The target, a type II toxin-antitoxin system toxin of the PemK/MazF family from the Terrabacteria group, poses a mixed chemical problem. Its binding site, built largely from loops, sets nonpolar side chains among acidic and basic ones, and a binder has to accommodate all of them. The binder here is a nanobody, and both chains are numbered sequentially. All structures and binding outcomes are computed estimates, untested by experiment.

Target sequence: MRGDIHRLRAPQGRRGHEQAGERFAVILQSDDLMLSTVLVAPTSRSALPRSFRPTISIGGERTQVLVEQTSAVAPERLGSLVGHVSREELDGIDGALRLALQLD

Starting nanobody: QVQLVESGGGVVQTGDSLMLSCTVSGHISSSYIIGWFRQTPRKQREFVAAIWSSLRVAIYGNSVKGRFTVSRDNAKNMVYLRMNSLKPEDTAVYFCAVLEDLDGDKKNPNTYGYWGQGTQVTVSS

Computed backbone of the complex, before any changes:
């Protein structure tokens, strides 16, 4: 559902290295849409804070939601559900999306 | 424990449509996938389709894409497989199954932990 946090896998067809760098994504797609892909924003702990990169907590660690990198991903790339954003965090993500997409 | 029961199988003619149902019961994690697989004698189970429990998204096997549609009714704990434009090669026993480890390969039958008994679909020419 929208606001869920999933582990995000490498793109299909890539036999990846087992390097560190767990990737996560926040589901942004409306719960009312049924599509062949899923709209997500990736997260990053190393990204610089920006007004369009709200901070959320995943497993007790703070991370940035990279709303400017919102994209459609193949559903197979979604791994385990690891959390869900709070209402306050989701409001921050919504505000960042409006800023990044100039929807005011 | 999770229980799955398929229904809706039968004998149909080439070009017909058929809808299979899967009733899901028992204790399941908060996020899981229901997959449909099919098997003919002496062959391994072939991936048909899968649908997420908490996302409105589905994936399909190449041989059925564009002809089959998977859907769900969470209020009834039901998953459906609508099969259109059926061909003799669609003849198989159809199984539904549950995948709880979403880090697993969603098209590989070995990642699915719970299985129904199967329902026979026979498409005559």
């Amino acid at each position: 559902m929208r606001g869920d946090i999933h582990r995000l896998r490498a793109p299909q067809g890539r036999r990846g290295h087992e390097q560190a760098g767990e990737r996560f994504a926040v589901i942004l797609q409306s719960d009312d849409l049924m599509l062949s892909t899923v709209l997500v924003a990736p997260t990053s702990r190393s990204a610089l804070p920006r007004s369009f990169r709200p901070t959320i907590s995943i497993g007790g660690e703070r991370t940035q939601v990279l709303v400017e990198q919102t994209s459609a991903v193949a559903p197979e790339r979604l791994g385990s559900l690891v959390g869900h954003v709070s209402r306050e965090e989701l409001d921050g993500i919504d505000g960042a999306l409006r800023l990044a997409l100039q929807l005011d | 424990q999770v229980q799955l029961v398929e229904s809706g199988g039968g004998v149909v003619q080439t070009g017909d449509s058929l809808m299979l149902s899967c009733t899901v019961s028992g204790h399941i994690s908060s996020s899981y996938i229901i997959g449909w697989f099919r098997q003919t004698p002496r062959k391994q189970r072939e991936f048909v389709a899968a649908i997420w429990s908490s996302l409105r998204v589905a994936i399909y096997g190449n041989s059925v894409k564009g002809r089959f549609t998977v859907s769900r009714d969470n209020a009834k704990n039901m998953v459906y497989l609508r099969m259109n434009s059926l061909k003799p090669e669609d003849t198989a026993v159809y199984f539904c199954a549950v995948l709880e480890d979403l880090d697993g390969d969603k098209k590989n039958p070995n990642t699915y932990g719970y299985w129904g008994q199967g329902t026979q679909v026979t498409v005559s020419s």

Each design makes one substitution in the nanobody and is compared with the parent sequence, the best design up to that point.

Valine 57 to leucine, in CDR2: keep or toss, binding-wise?

Result: Toss; predicted binding worsens. Val57 packs against the target's Ser36, Val38 and Pro75, whereas leucine loses Ser36. Nearby, the binder's Leu55 leaves target Ile27, and its Arg56 loses a backbone hydrogen bond to target Leu35. The longer side chain probably displaces the loop.

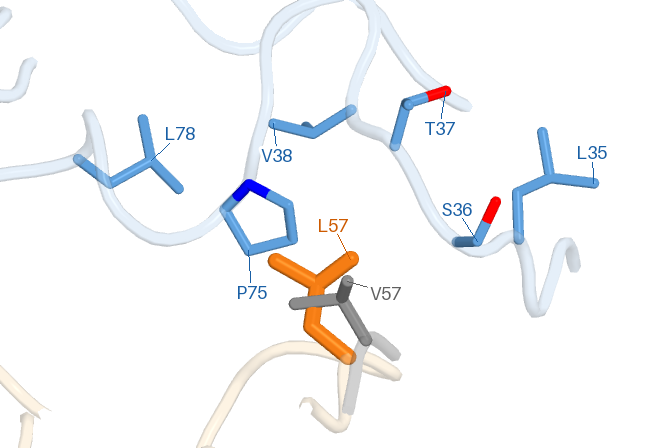
Valine 57 to leucine near Ser36, Val38 and Pro75, with the old side chain gray, the new one orange and target residues blue. These views use one predicted model apiece and draw its polar contacts as dashes; only those that persist from model to model count as bonds in the text.

Is the arginine 56 to leucine variant, also in CDR2, likely to gain or lose affinity?

Result: Likely to gain affinity. Both side chains pack against the target's Asp32, Leu33 and Met34. Leucine may suit this partly nonpolar stretch because it has no charge to desolvate, even though the backbone hydrogen bond to Leu35 is lost. Leu56 joins the parent sequence.

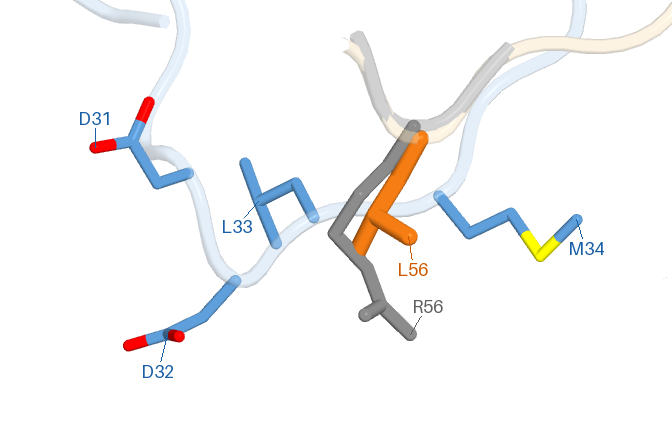
Arginine 56 to leucine beside target Asp32, Leu33 and Met34.

Suppose you are considering ordering the isoleucine 59 to asparagine variant, in CDR2. Does it bind better or worse than the parent sequence?

Result: Much worse, by prediction. Ile59 rests on the target's helical Pro75 and Glu76, and with asparagine no reliable complex emerges. A polar amide is presumably a poor replacement for that hydrocarbon surface.

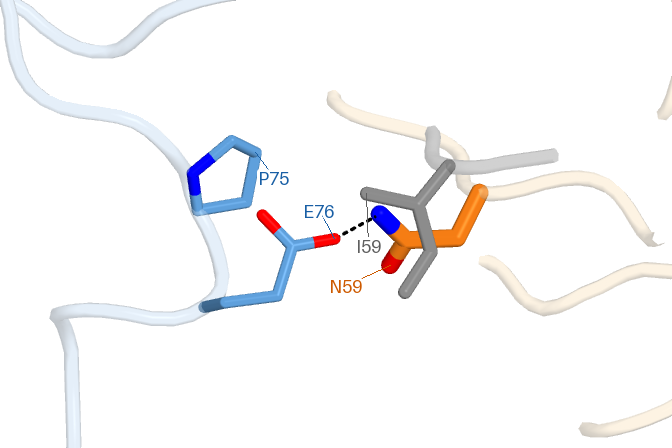
Isoleucine 59 to asparagine beside target Pro75 and Glu76.

Where does serine 54 to tyrosine, in CDR2, stand relative to the parent sequence?

Result: Far behind in predicted binding. Ser54 forms a backbone-to-backbone hydrogen bond with the target's Met1. The tyrosine variant cannot be placed with confidence, perhaps because the ring is too bulky for so close an approach.

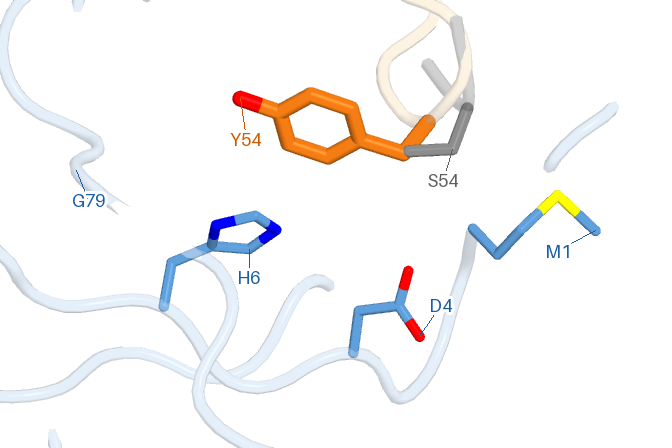
Serine 54 to tyrosine near target Met1, Asp4, His6 and Gly79.

How does serine 30 to arginine, in CDR1, affect the thermodynamic favorability of binding?

Result: It goes up in the model. Ser30 only grazes the target's Leu81, while arginine reaches Asp4 on a target strand and forms a salt bridge, the likely source of the gain. Arg30 is carried forward alongside Leu56.

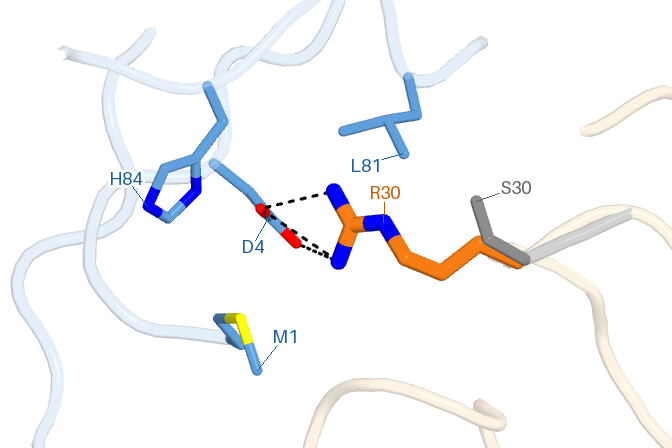
Serine 30 to arginine near target Asp4 and Leu81.

Serine 54 to threonine: keep or toss?

Result: Either; predicted binding is about the same. Threonine preserves the backbone hydrogen bond to the target's Met1, so there seems to be room for a methyl group, though not for tyrosine's ring. The parent sequence retains serine.

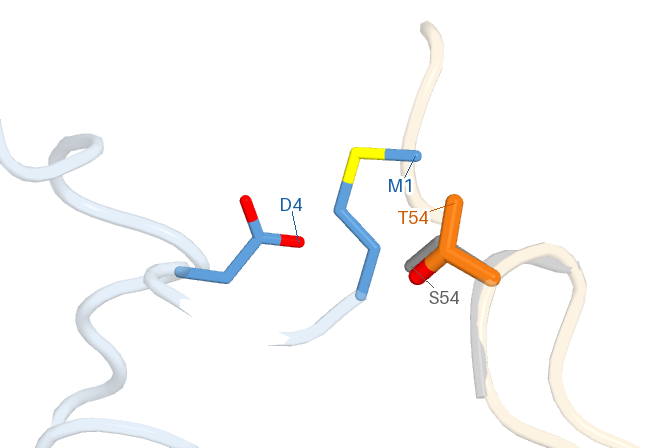
Serine 54 to threonine near target Met1 and Asp4.

Assess whether valine 57 to serine is likely to gain or lose affinity.

Result: Likely to lose a great deal. Valine's packing on the target's Ser36, Val38 and Pro75 gives way to an uncertain binding mode. Serine is probably too small and polar to fill that space.

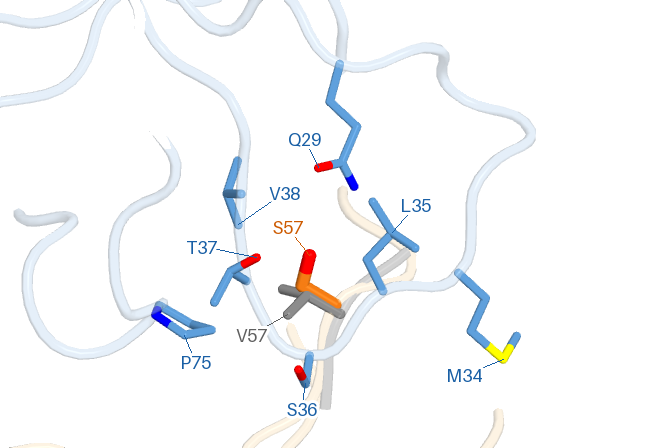
Valine 57 to serine among target Ser36, Val38 and Pro75.

If you order the serine 31 to arginine variant, in CDR1, should you expect better or worse binding?

Result: Worse; predicted binding drops. Ser31 packs on the target's Leu81. Arginine keeps that contact, adds Met1 and forms a salt bridge with Asp4, but the binder's Arg30 loses its own bridge to Asp4. The two arginines appear to compete for one carboxylate. In CDR3, Lys106 stops packing on target Glu76, while Asp103 picks up target Gly79.

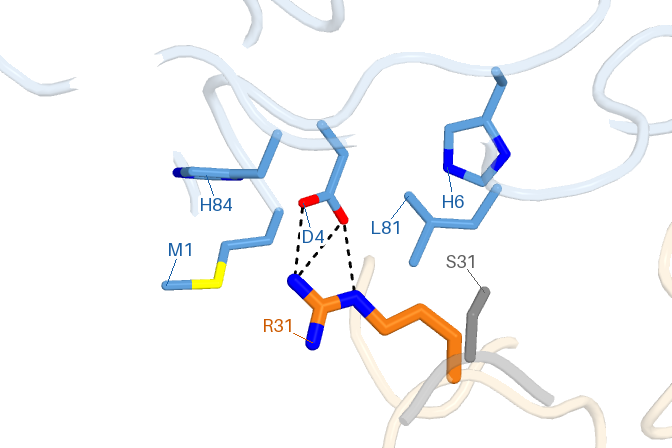
Serine 31 to arginine near target Met1, Asp4 and Leu81.

Where does aspartate 103 to glutamine, in CDR3, rank against the parent sequence?

Result: Far behind, according to the model. Asp103 hydrogen bonds through its backbone to the target's Arg9, packs on Ser80, and bonds to both the backbone and side chain of that serine. Glutamine yields no trustworthy complex, suggesting that this network needs aspartate's shorter reach, its charge, or both.

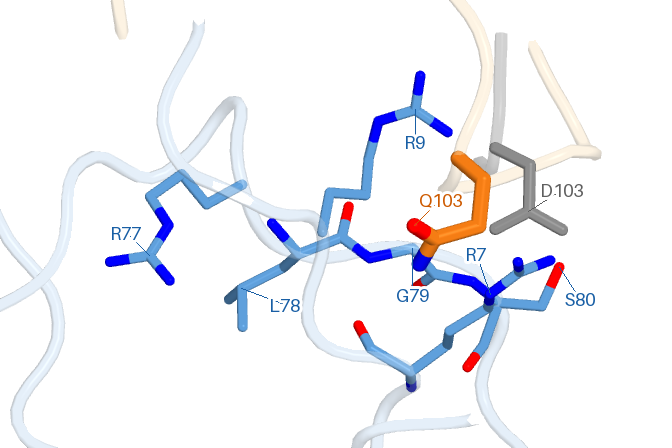
Aspartate 103 to glutamine, laid onto the earlier design's pose, near target Arg7, Arg9 and Ser80.

What does valine 57 to threonine do to the favorability of binding?

Result: It is predicted to fall sharply. Of valine's target partners, threonine keeps Pro75 but loses Ser36 and Val38. The two side chains have nearly the same shape, so exchanging a methyl for a hydroxyl is the likely cost.

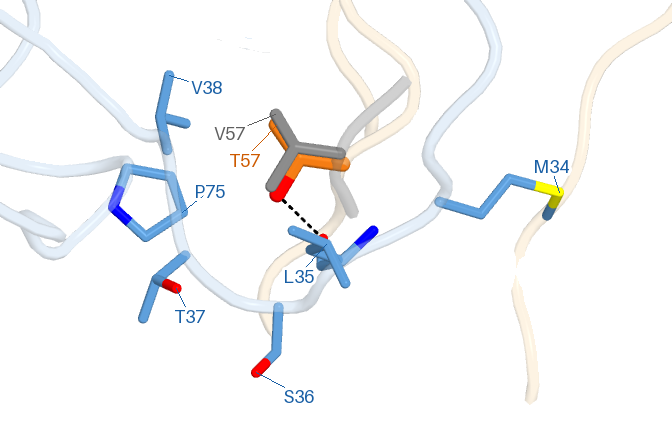
Valine 57 to threonine among target Ser36, Val38 and Pro75.

Valine 57 to lysine: keep or toss?

Result: Toss; predicted binding worsens greatly. The model finds no dependable arrangement for this variant. Lysine would bring both extra length and a charge to the largely nonpolar spot where valine meets the target's Ser36, Val38 and Pro75.

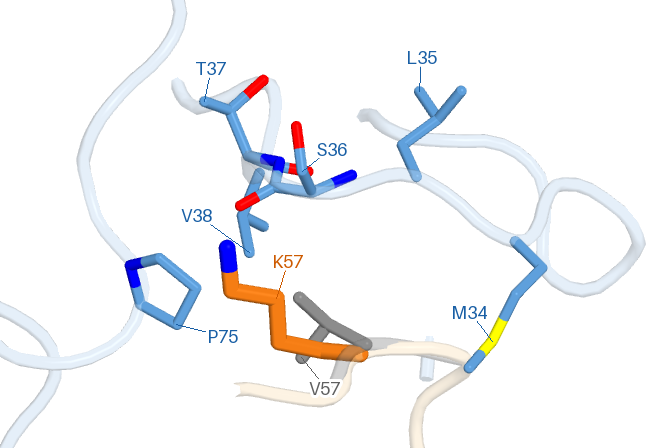
Valine 57 to lysine, laid onto the earlier design's pose, near target Ser36, Val38 and Pro75.

Is arginine 30 to glycine likely to gain or lose affinity?

Result: Likely to lose affinity. The salt bridge to the target's Asp4 disappears, and glycine makes no lasting contact in its place. The binder's Val57 also slips off target Ser36. As with serine here, the missing charge pair probably matters.

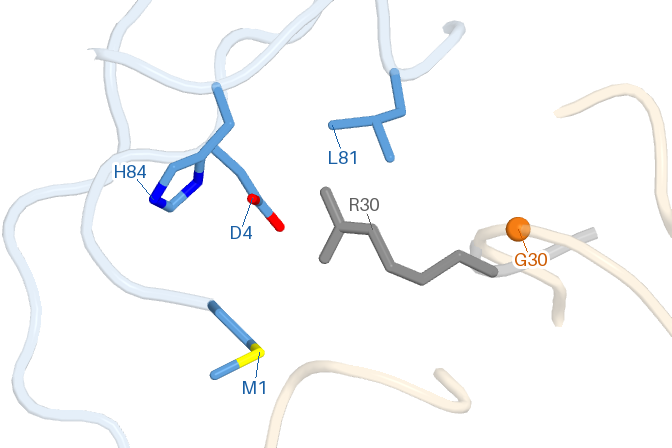
Arginine 30 to glycine near target Asp4 and Leu81.

You could order lysine 106 to arginine, in CDR3. Would it bind better or worse?

Result: Much worse, the model predicts. Lys106 hydrogen bonds to the backbone of the target's Glu76 and Leu78 and packs on Glu76. Arginine keeps the charge, yet its complex is too uncertain to interpret. Its broad guanidinium group may not fit where lysine's compact amino group does.

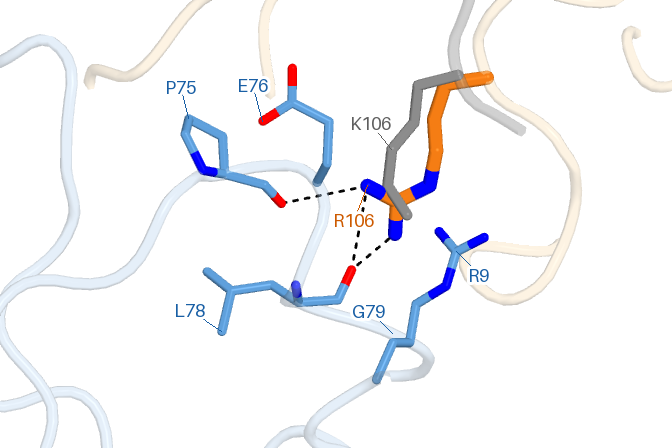
Lysine 106 to arginine near target Arg9, Glu76 and Leu78.

Where does aspartate 101 to serine, in CDR3, stand against the parent sequence?

Result: Behind in predicted binding. Asp101 only brushes the target's Ser80, and serine has no persistent contact. So small a change in contacts does not explain the loss.

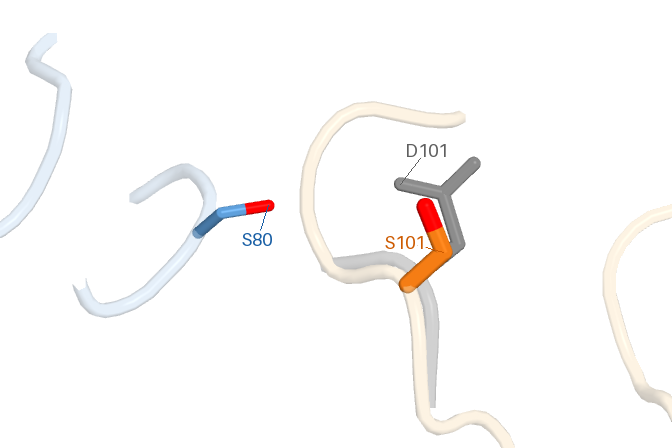
Aspartate 101 to serine near target Ser80.

How does leucine 55 to proline, in CDR2, affect the favorability of binding?

Result: It is computed to rise. Leu55 packs on the target's Ile27, whereas proline packs on Val38 and Leu78. The binder's Ser54 now bonds to the backbone of target Met1 through its side chain instead of its own backbone, and Leu56 lets go of target Asp32 and Leu33. Proline may stiffen the loop in a shape that suits this nonpolar patch. Pro55 joins the parent sequence.

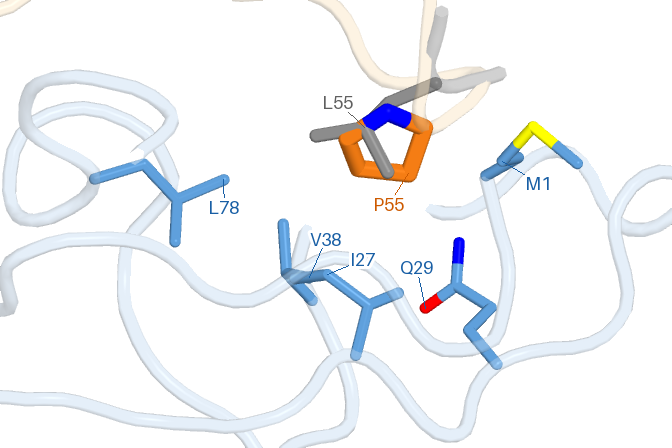
Leucine 55 to proline near target Ile27, Val38 and Leu78.

Lysine 106 to asparagine: keep or toss?

Result: Toss; predicted binding worsens. Lys106 lies near the like charge of the target's Arg9 but bonds to the backbone of Glu76 and Leu78. Asparagine removes that charge, yet only skims Arg9 and Glu76. A new backbone hydrogen bond from binder Gly104 to Arg9 and a salt bridge from binder Lys107 to Glu76 do not compensate. Taken with the arginine result, this suggests that lysine's length and small tip both matter.

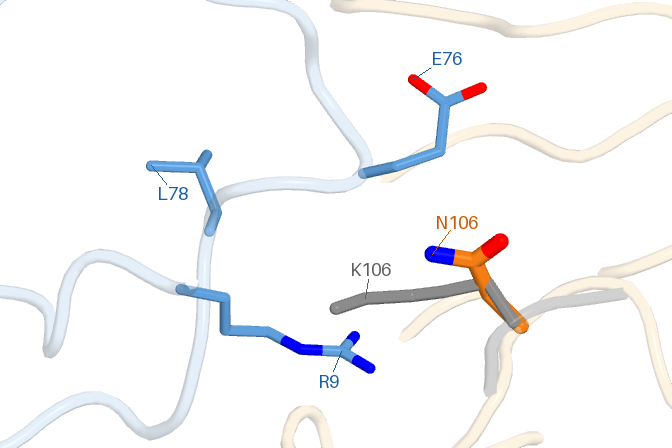
Lysine 106 to asparagine near target Arg9, Glu76 and Leu78.

The best design overall carries serine 30 to arginine, leucine 55 to proline and arginine 56 to leucine. Its interface is modeled with confidence, and it is predicted to bind far better than the starting nanobody.

Final sequence: QVQLVESGGGVVQTGDSLMLSCTVSGHISRSYIIGWFRQTPRKQREFVAAIWSSPLVAIYGNSVKGRFTVSRDNAKNMVYLRMNSLKPEDTAVYFCAVLEDLDGDKKNPNTYGYWGQGTQVTVSS

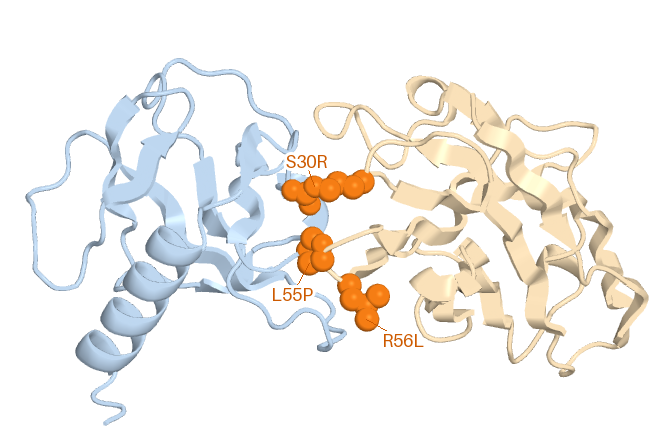
The whole final complex, with the target pale blue, the binder pale orange and the side chains that differ from the start as orange spheres.

Against this target, the predictions favor a nonpolar CDR2 face flanked by precise polar contacts. In CDR2, that means proline at 55 against the target's Val38 and Leu78, leucine at 56 against Met34, valine at 57 against Ser36, Val38 and Pro75, and isoleucine at 59 against Pro75 and Glu76. Position 54 does best with a small side chain beside target Met1. In CDR1, the predictions favor arginine at 30 to pair with target Asp4. In CDR3, they favor keeping Asp101, along with Lys106 for the target backbone at Glu76 and Leu78, and Asp103 for target Ser80, Arg9 and, in the final complex, a salt bridge with Arg7. They weigh against bulk at 54, polar or longer side chains at 57, a polar amide at 59, a competing arginine at 31, and even seemingly conservative substitutions at 103 and 106.